The target is a possible gamma-glutamyl-gamma-aminobutyrate hydrolase.

Target sequence: MKKIAITAGISNNTLQVDRNIIDIVAKNGYLPLVLAPVSLKAMPEPKADFDALILTDGDDITPIFYNEEPLPELGVTDPHRDQYELNLIKASHEANVPILGIGRGMQMLNVAFGGSLFQDIYGQNSGAGIQHVQKTPLSQASHHVNVTAESILNKATGAHPYVNSSHHQAIKKVADNFNIVATAPDGIIEAIESSDQSMRGIQWRVDKLNDNNQDKIFEQFFNSIQ

Starting minibinder: MSSKPPKNLKEFYEYFEEVLEEIADAIKAGDKEKVVEKMKAKGFSEEAIKAIIDALESGRFKGLSKEDIVAYLLFRLYMLYEAREAKK

This is the structural model for those sequences.
Amino acid sequence: MKKIAITAGISNNTLQVDRNIIDIVAKNGYLPLVLAPVSLKAMPEPKADFDALILTDGDDITPIFYNEEPLPELGVTDPHRDQYELNLIKASHEANVPILGIGRGMQMLNVAFGGSLFQDIYGQNSGAGIQHVQKTPLSQASHHVNVTAESILNKATGAHPYVNSSHHQAIKKVADNFNIVATAPDGIIEAIESSDQSMRGIQWRVDKLNDNNQDKIFEQFFNSIQ
Amino acid sequence: MSSKPPKNLKEFYEYFEEVLEEIADAIKAGDKEKVVEKMKAKGFSEEAIKAIIDALESGRFKGLSKEDIVAYLLFRLYMLYEAREAKK
């Protein structure tokens, strides 16, 4: 049985991970392996210990990792989780383990390869002009995105899917090895794909929106596992 | 394995682990001279040394545990190492 590693956060000294990701992995015939951010000596060995990596959503990313000082609108951060995941991403990519980043997970992929973030899209000159922190439940789509025709993502969603949104940070500079493959109507980056197609990031909560497009996105990821 | 250049993150960590621990101790002590000494002795580039010293002088390690400092050093120094190897 192939194993899919799933990252998790810590809040109030308690490991936390969204159940939806675990359930999706398990029902598709994979062993969900939840990873707590621990010492690097205890970090599992990509490929030997797991076959694919899902980076989950969570709190804000510590700006030191993209060489910035914290801005006033920066939310809660966990630099221990940040550094653990950055090292896990690099090791996984080197081992040819495919990676899917969801929400914060997309932003972590970008930072791991030298990109940067808007710490708050509304407090910075990001161009944000629509609601990205939706007030309605994430089971409801709130805005569309424009998906590039040549992307892997387009094959799952078409050009103008309607998606949910729950983020106040966003990619500012995309890392050189990634292509931007989806943008919101205000230009906020919503998805990236690495040039070698081994890494994919999606800003919206694919795991909380229940439609055929999201099923196809997960299917694409599972089909990339060797 | 000390004689062969690291080819990936795992080998890099194995090769540099002891010195990363020593650098982290020096950082917590605020001892810039020891940071430079340890990094030069292990063959880190001037670019890598400058990056760590700039971070130390700007207070970016303040409040981090030794383990978090070691992990930051691994990530940062490996990125610089990887970039130099990619130019070859």
């Amino acid at each position: 049985m192939k194993k899919i590693a799933i990252t998790a956060g810590i809040s109030n000294n308690t490991l936390q991970v969204d159940r939806n990701i675990i359930d999706i992995v398990a029902k598709n015939g994979y062993l969900p392996l939840v990873l707590a951010p621990v010492s690097l000596k205890a970090m599992p060995e990509p490929k030997a210990d797991f076959d694919a990596l899902i980076l989950t959503d969570g709190d804000d990313i510590t700006p030191i990792f993209y060489n910035e000082e914290p801005l006033p609108e920066l939310g809660v951060t966990d630099p221990h989780r940040d550094q653990y995941e950055l090292n896990l991403i690099k090791a996984s990519h080197e081992a040819n383990v495919p990676i899917l980043g969801i929400g914060r997970g997309m932003q972590m992929l970008n930072v791991a390869f030298g990109g940067s973030l808007f710490q708050d899209i509304y407090g910075q000159n990001s161009g944000a002009g629509i609601q990205h922190v939706q007030k309605t439940p994430l089971s409801q789509a709130s805005h569309h995105v424009n998906v590039t025709a040549e992307s892997i993502l387009n094959k799952a969603t078409g050009a103008h899917p309607y998606v949910n949104s729950s983020h106040h940070q966003a990619i500012k500079k995309v890392a050189d090895n990634f292509n931007i493959v989806a943008t919101a109507p205000d230009g906020i980056i919503e998805a990236i794909e690495s040039s070698d197609q081994s890494m994919r990031g999606i800003q919206w909560r694919v795991d909380k929106l229940n439609d055929n497009n999201q099923d196809k996105i997960f299917e694409q990821f599972f089909n990339s596992i060797q | 394995m000390s004689s062969k250049p690291p080819k990936n993150l795992k080998e890099f960590y194995e090769y540099f682990e002891e010195v990363l621990e020593e650098i982290a101790d020096a950082i917590k002590a605020g001892d810039k001279e020891k940071v430079v000494e340890k990094m030069k002795a292990k063959g880190f580039s001037e670019e890598a040394i400058k990056a760590i010293i700039d971070a130390l002088e700007s207070g970016r390690f303040k409040g981090l545990s030794k383990e978090d400092i070691v992990a930051y050093l691994l990530f940062r120094l490996y990125m610089l190492y990887e970039a130099r190897e990619a130019k070859k």

Every structure and every change in binding described here is predicted, not measured.

Round 1 tries E17F/A71Q, and predicted binding moves sharply downward. In the starting binder, E17 on helix 1 forms a salt bridge with target K41, and A71 on helix 4 sits against target L40 and Q83. The variant cannot be placed reliably on the target. Glutamine may crowd the space alanine occupies, but the two substitutions cannot be judged separately, and neither is kept.

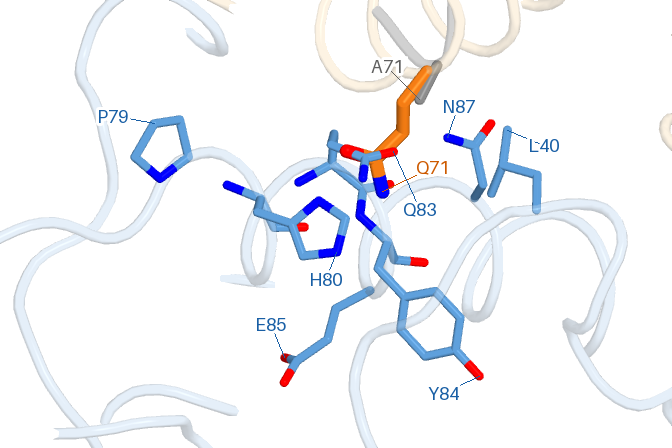
A71Q, laid onto the earlier design's pose, near target L40, Q83 and N87, with the old side chain gray, the new one orange and target residues blue. The close-ups each come from a single predicted structure, whose polar contacts are dashed; the description keeps to bonds found in a majority of the models.

In round 2, the binder with E82K is a much weaker predicted hit than the start. Binder E82, on helix 4, pairs with target K90 while lying near the like charge of target E94. With lysine, no dependable binding pose emerges. The attraction to K90 plausibly matters more than the repulsion from E94, and glutamate stays.

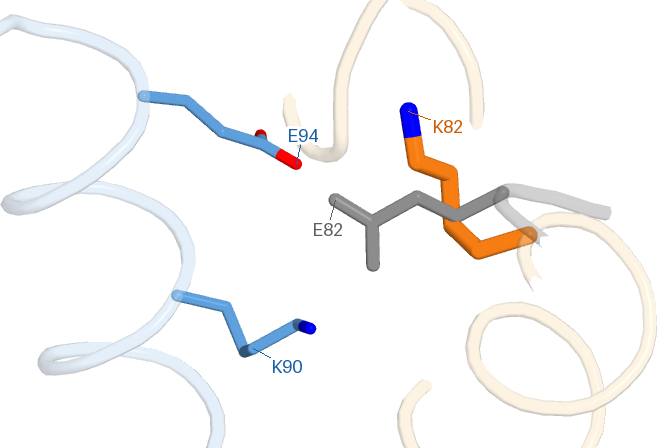
E82K beside target K90 and E94.

In round 3, the interaction made by the L64H/L74F variant is predicted to lose much of its strength. Binder L64, in a loop, rests on target P79, and L74 on helix 4 rests on target L40. The variant's placement is uncertain, so added polarity at 64 and added bulk at 74 are only possible causes. Both leucines stay.

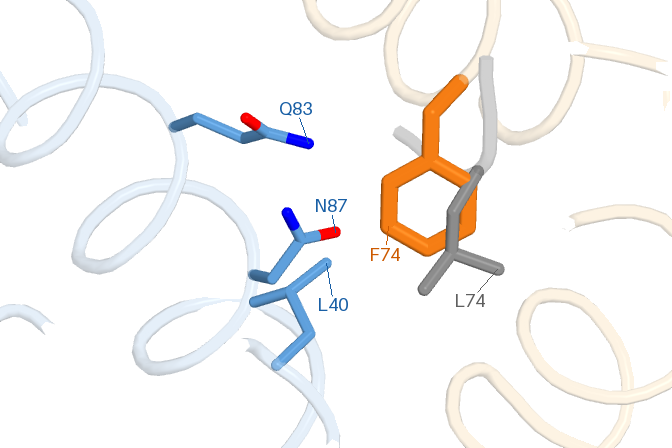
L74F with target L40, Q83 and N87.

Round 4 tries D54S, and predicted binding shows no clear movement. Neither side chain at this helix 3 position keeps a lasting contact with the target, which probably explains the indifference. The start remains the best design so far.

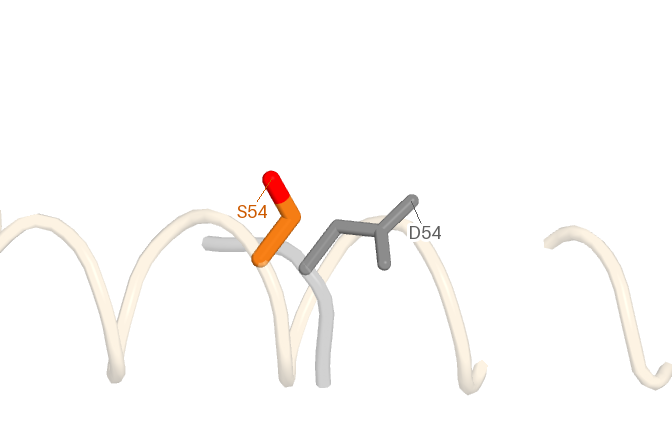
D54S, with no target residue close enough to draw.

In round 5, the binder with R60Y is a stronger predicted hit than the start. The loop arginine lies against target I64 and N67 and forms a salt bridge with target E69. Tyrosine keeps I64, reaches target P79 and hydrogen-bonds to target Q83. Binder Y72 also gains a backbone hydrogen bond to Q83, while binder L64 leaves P79. A ring with a polar tip seems to suit this partly nonpolar patch better than a flexible charge does. R60Y is carried forward.

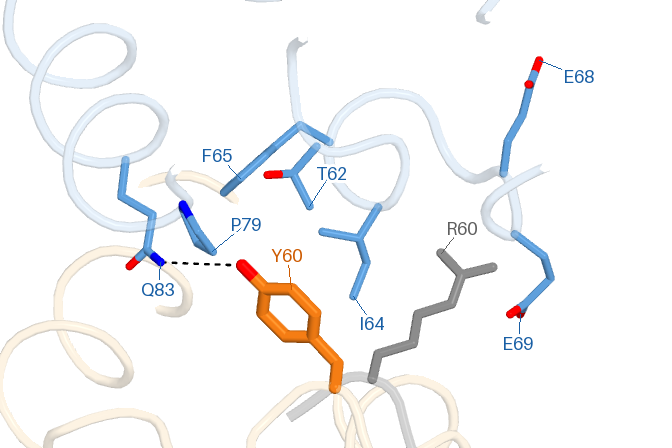
R60Y among target I64, E69, P79 and Q83.

In round 6, the modelled interaction of the Y78N/E82H variant loses a great deal of strength against the best design so far. On helix 4, Y78 lies across target K90 and E94 and hydrogen-bonds to the latter, whereas the shorter asparagine hardly reaches either. Histidine at 82 gives up the salt bridge to K90. Both substitutions loosen the same patch, so either could be responsible, and both are dropped.

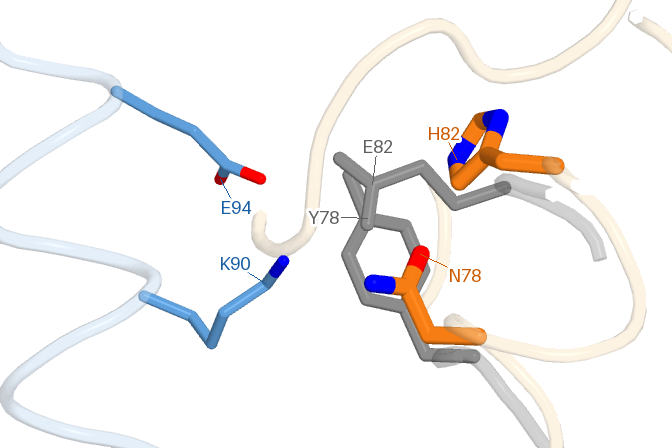
Y78N/E82H opposite target K90 and E94.

Round 7 tries Y72D, and predicted binding heads downward. Binder Y72, on helix 4, covers target I64 and F65. Aspartate touches target F65 and Q83 but loses I64 and the backbone hydrogen bond to Q83. Binder R76 meanwhile trades its hydrogen bond with target N67 for contact with I64. A short, charged group is probably poor cover for this hydrophobic pair, and tyrosine stays.

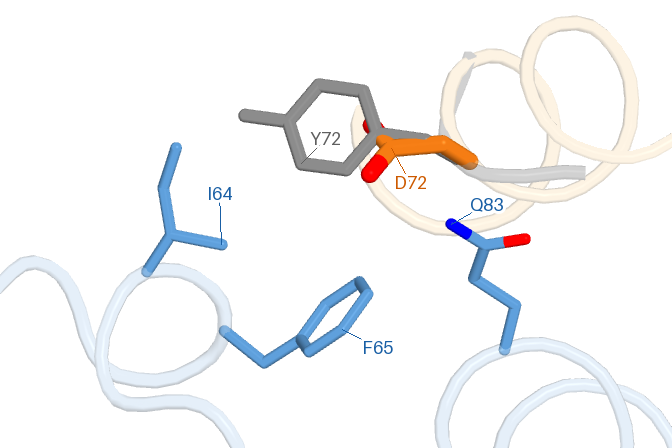
Y72D with target I64, F65 and Q83.

In round 8, the binder with A55R/Y72M is a weaker predicted hit than the best design so far. On helix 3, A55 only grazes target I64, while arginine leans on it and hydrogen-bonds to target N67. Methionine at 72, like aspartate, contacts target F65 and Q83 but not I64, and the hydrogen bonds from binder positions 60 and 72 to Q83 disappear. The arginine's new contacts may be too little to offset the missing ring. Neither substitution is kept.

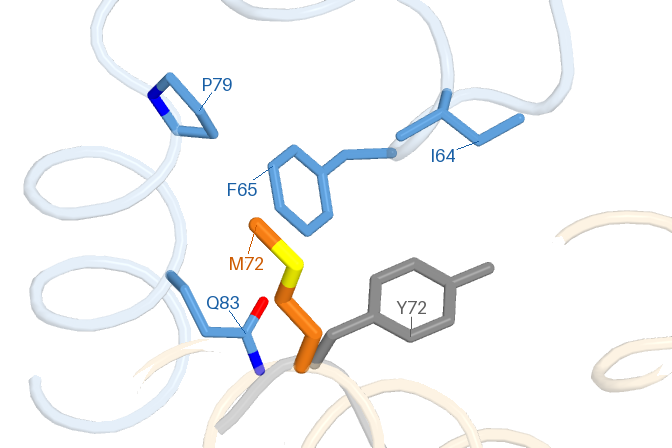
Y72M near target I64, F65, P79 and Q83.

In round 9, the interaction made by the E17V/R76L variant is expected to weaken greatly. Valine gives up the salt bridge to target K41, leucine gives up the hydrogen bond to target N67, and neither finds a stable replacement. Binder Y60 also loses its bond to target Q83. Nonpolar side chains seem to offer these polar partners little, though the cost cannot be divided between them. The pair is dropped.

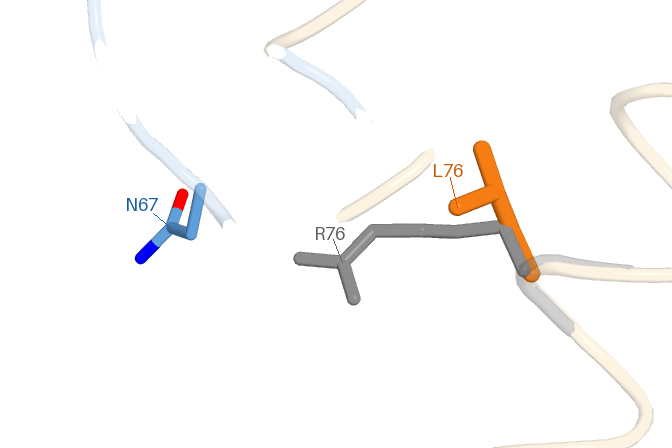
R76L beside target N67.

Round 10 tries A71G/R76K, and predicted binding moves sharply upward. Glycine sheds alanine's contacts with target L40 and Q83 but retains a backbone hydrogen bond to target N87, and lysine preserves the bond to target N67. Binder Y13, L64 and M79 gain contact with target L40, P79 and G114, respectively. Binder Y60 and Y72 lose their bonds to Q83, and F75 leaves target K90. Removing the methyl group may let helix 4 seat more closely, but the lysine could contribute too. Both are carried forward.

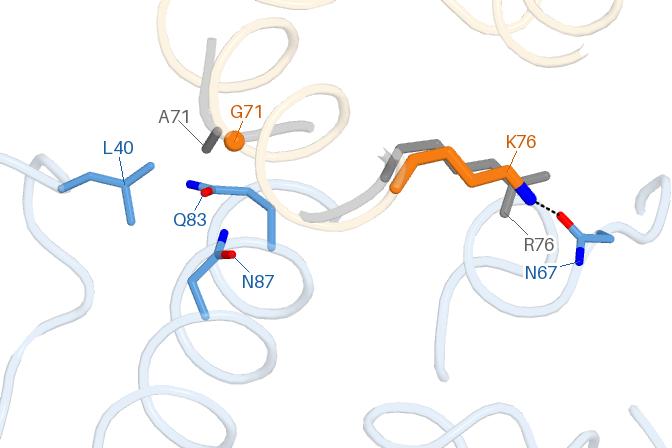
A71G/R76K with target L40, N67, Q83 and N87.

In round 11, the binder with L9F/F61L is a stronger predicted hit than the best design so far. On helix 1, phenylalanine keeps leucine's contacts with target N87 and A91 and the backbone hydrogen bond to target E94, and adds target K90. In the loop, L61 settles on target I64, where F61 has no lasting contact. Binder D68 also comes against target Q83. Better packing at either site could explain the gain, and both substitutions are kept.

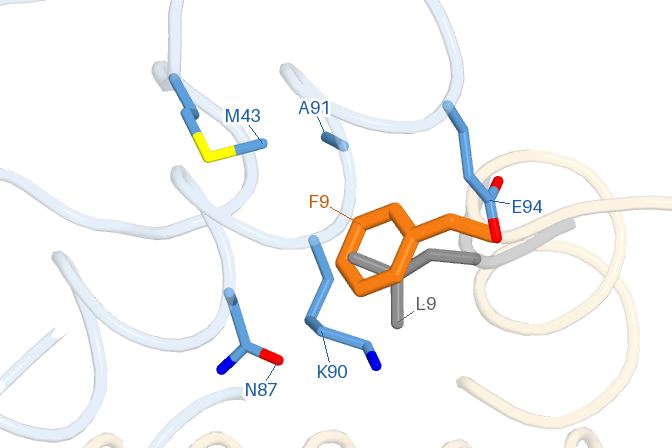
L9F among target N87, K90, A91 and E94.

In round 12, the computed interaction of the L74Y variant loses much of its strength. In the best design so far, L74 rests on target N87. Tyrosine only skims target L40 and N87, and binder M79 loses target G114. The larger side chain makes less contact, suggesting that its rigid ring fits poorly here. Leucine stays.

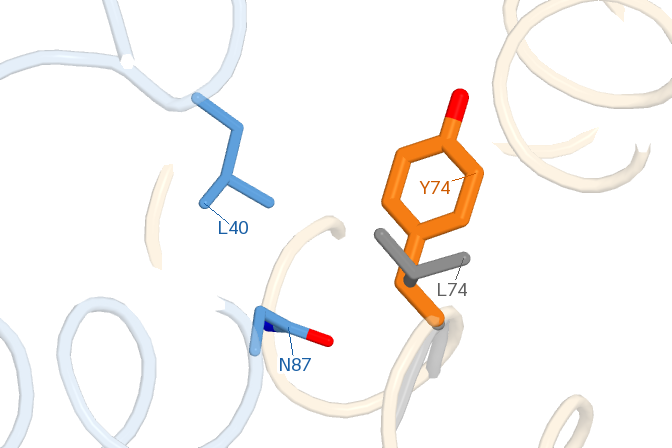
L74Y with target L40 and N87.

Round 13 tries Y72H, and predicted binding turns steeply downward. Histidine still touches target I64 and F65, so its own contacts do not explain the size of the drop. Elsewhere, binder L61, D68 and M79 lose their packing against target I64, Q83 and G114, respectively. The smaller, more polar ring may support the surrounding interface less well, and it is not kept.

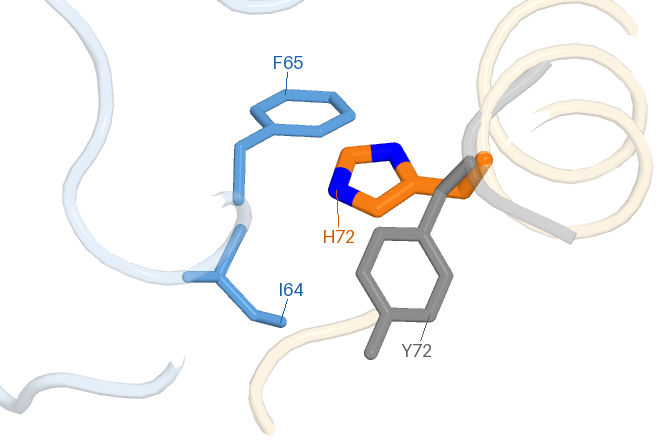
Y72H against target I64 and F65.

In round 14, the binder with N8H/L61Y is a far weaker predicted hit than the best design so far. Loop residue N8 scarcely reaches target E94, whereas histidine lies against it and forms a hydrogen bond. Tyrosine at 61 loses target I64. Binder Y60 and F75 pick up target P70 and K90, but Y78 and M79 lose their packing against target E94 and G114. Neither aromatic residue seen at 61 holds I64, hinting that leucine's shape matters, although N8H may share the blame. Both are dropped.

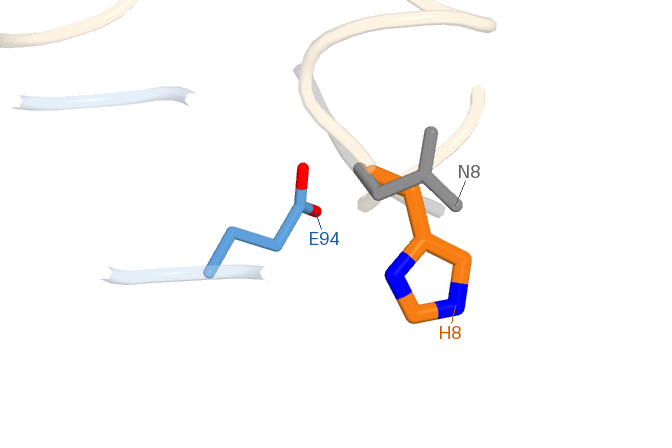
N8H beside target E94.

In round 15, the interaction made by the N8E/F75W variant is predicted to lose strength. On helix 4, F75 nestles among target F65, L86 and A112. Tryptophan keeps these, adds target K90 and hydrogen-bonds to the A112 backbone, while binder M79 gains target F113. However, binder Y72 leaves target I64, and E67 and K76 lose their hydrogen bonds to target S39 and N67. Glutamate at 8 also brings a like charge up to target E94. Repulsion or displacement by the larger ring could outweigh the gains, and neither substitution is kept.

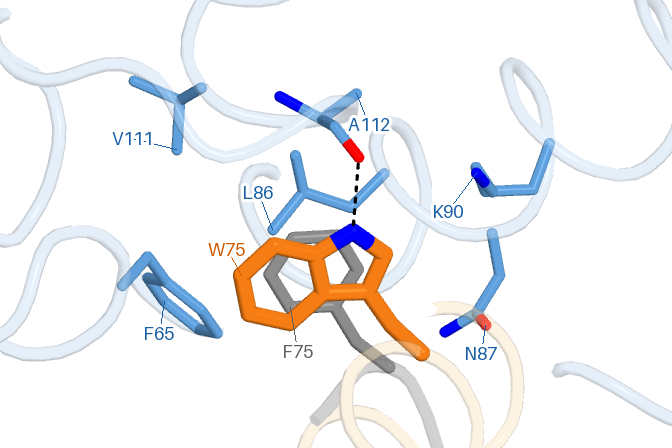
F75W among target F65, L86, K90 and A112.

Round 16 tries L74M/Y78R, and the predicted direction is downward. Methionine contacts target L40 instead of N87, and arginine replaces tyrosine's packing and hydrogen bond with a salt bridge to target E94. On helix 1, F9 exchanges target K90 for L40 and M43, and Y13 gains target K41, but K10 and E21 lose their salt bridges to target E45 and K41. The new charge pair apparently does not repay these losses, and the variant is set aside.

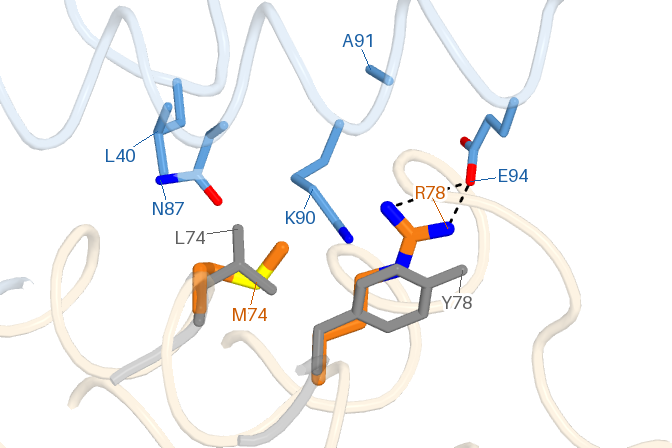
L74M/Y78R with target L40, N87, K90 and E94.

In round 17, the binder with G71S/L74I is a much weaker predicted hit than the best design so far. Serine restores the contacts alanine makes with target L40 and Q83, while isoleucine only brushes target L40 and N87. Binder F75 gains target K90, but L61 loses target I64 and E67 loses its bond to the target S39 backbone. A side chain at 71 may prop the helix away, or isoleucine's branching near the backbone may fit badly. Neither is kept.

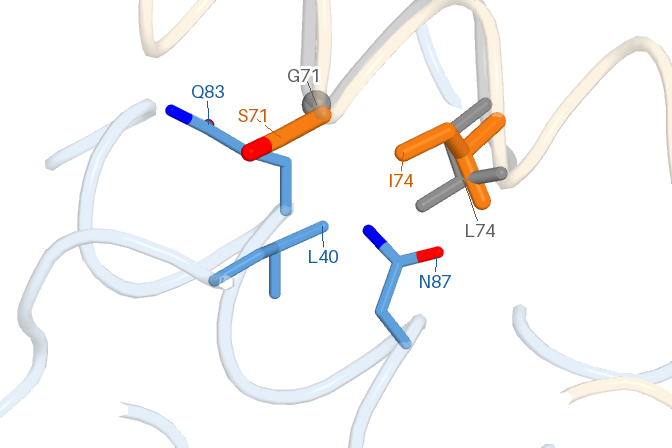
G71S/L74I near target L40, Q83 and N87.

In round 18, the modelled interaction of the E17Q variant keeps about the strength of the best design so far. Glutamine loses the salt bridge and makes only glancing contact with target K41. That bridge therefore looks dispensable, perhaps because binder E21 also pairs with K41. This shifts suspicion toward A71Q and R76L in rounds 1 and 9, without clearing nonpolar residues at 17. E17 stays.

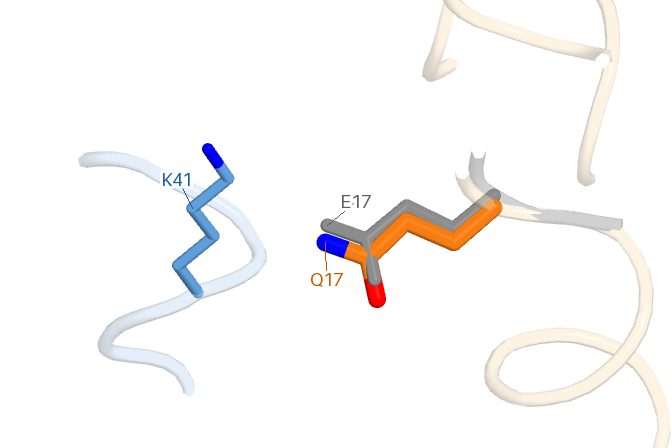
E17Q beside target K41.

The best design overall comes from round 11 and carries L9F/R60Y/F61L/A71G/R76K. It is predicted to bind far better than the start, with a confidently modelled interface.

Final sequence: MSSKPPKNFKEFYEYFEEVLEEIADAIKAGDKEKVVEKMKAKGFSEEAIKAIIDALESGYLKGLSKEDIVGYLLFKLYMLYEAREAKK

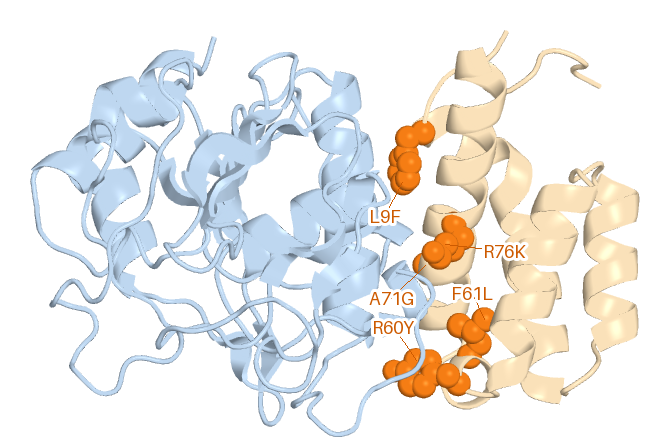
The whole final complex, with the target pale blue, the binder pale orange and the side chains that differ from the start as orange spheres.

The predictions favor a binder whose helix 4 lies close to the target. That means glycine at 71 and leucine at 74 beside target N87, tyrosine at 72 over target I64 and F65, phenylalanine at 75 among target F65, L86 and A112, and a hydrogen-bond donor such as lysine at 76 for target N67. Tyrosine at 78 and glutamate at 82 serve the patch around target K90 and E94. Around this helix, the favored residues are tyrosine at 60 and leucine at 61 against target I64, leucine at 64 on target P79, and phenylalanine at 9 near target K90 and A91. Of the gains, only R60Y is established on its own.

Single substitutions argue against aspartate or histidine at binder position 72, tyrosine at 74 and lysine at 82. Paired ones caution, less firmly, against a side chain at 71, an aromatic ring at 61, extra bulk at 75, a nonpolar residue at 76 and removal of the ring at 78. Positions 17 and 54 tolerate the neutral polar residues tried. Added contacts alone are a poor guide, since several variants gain them locally while loosening the rest of the predicted interface.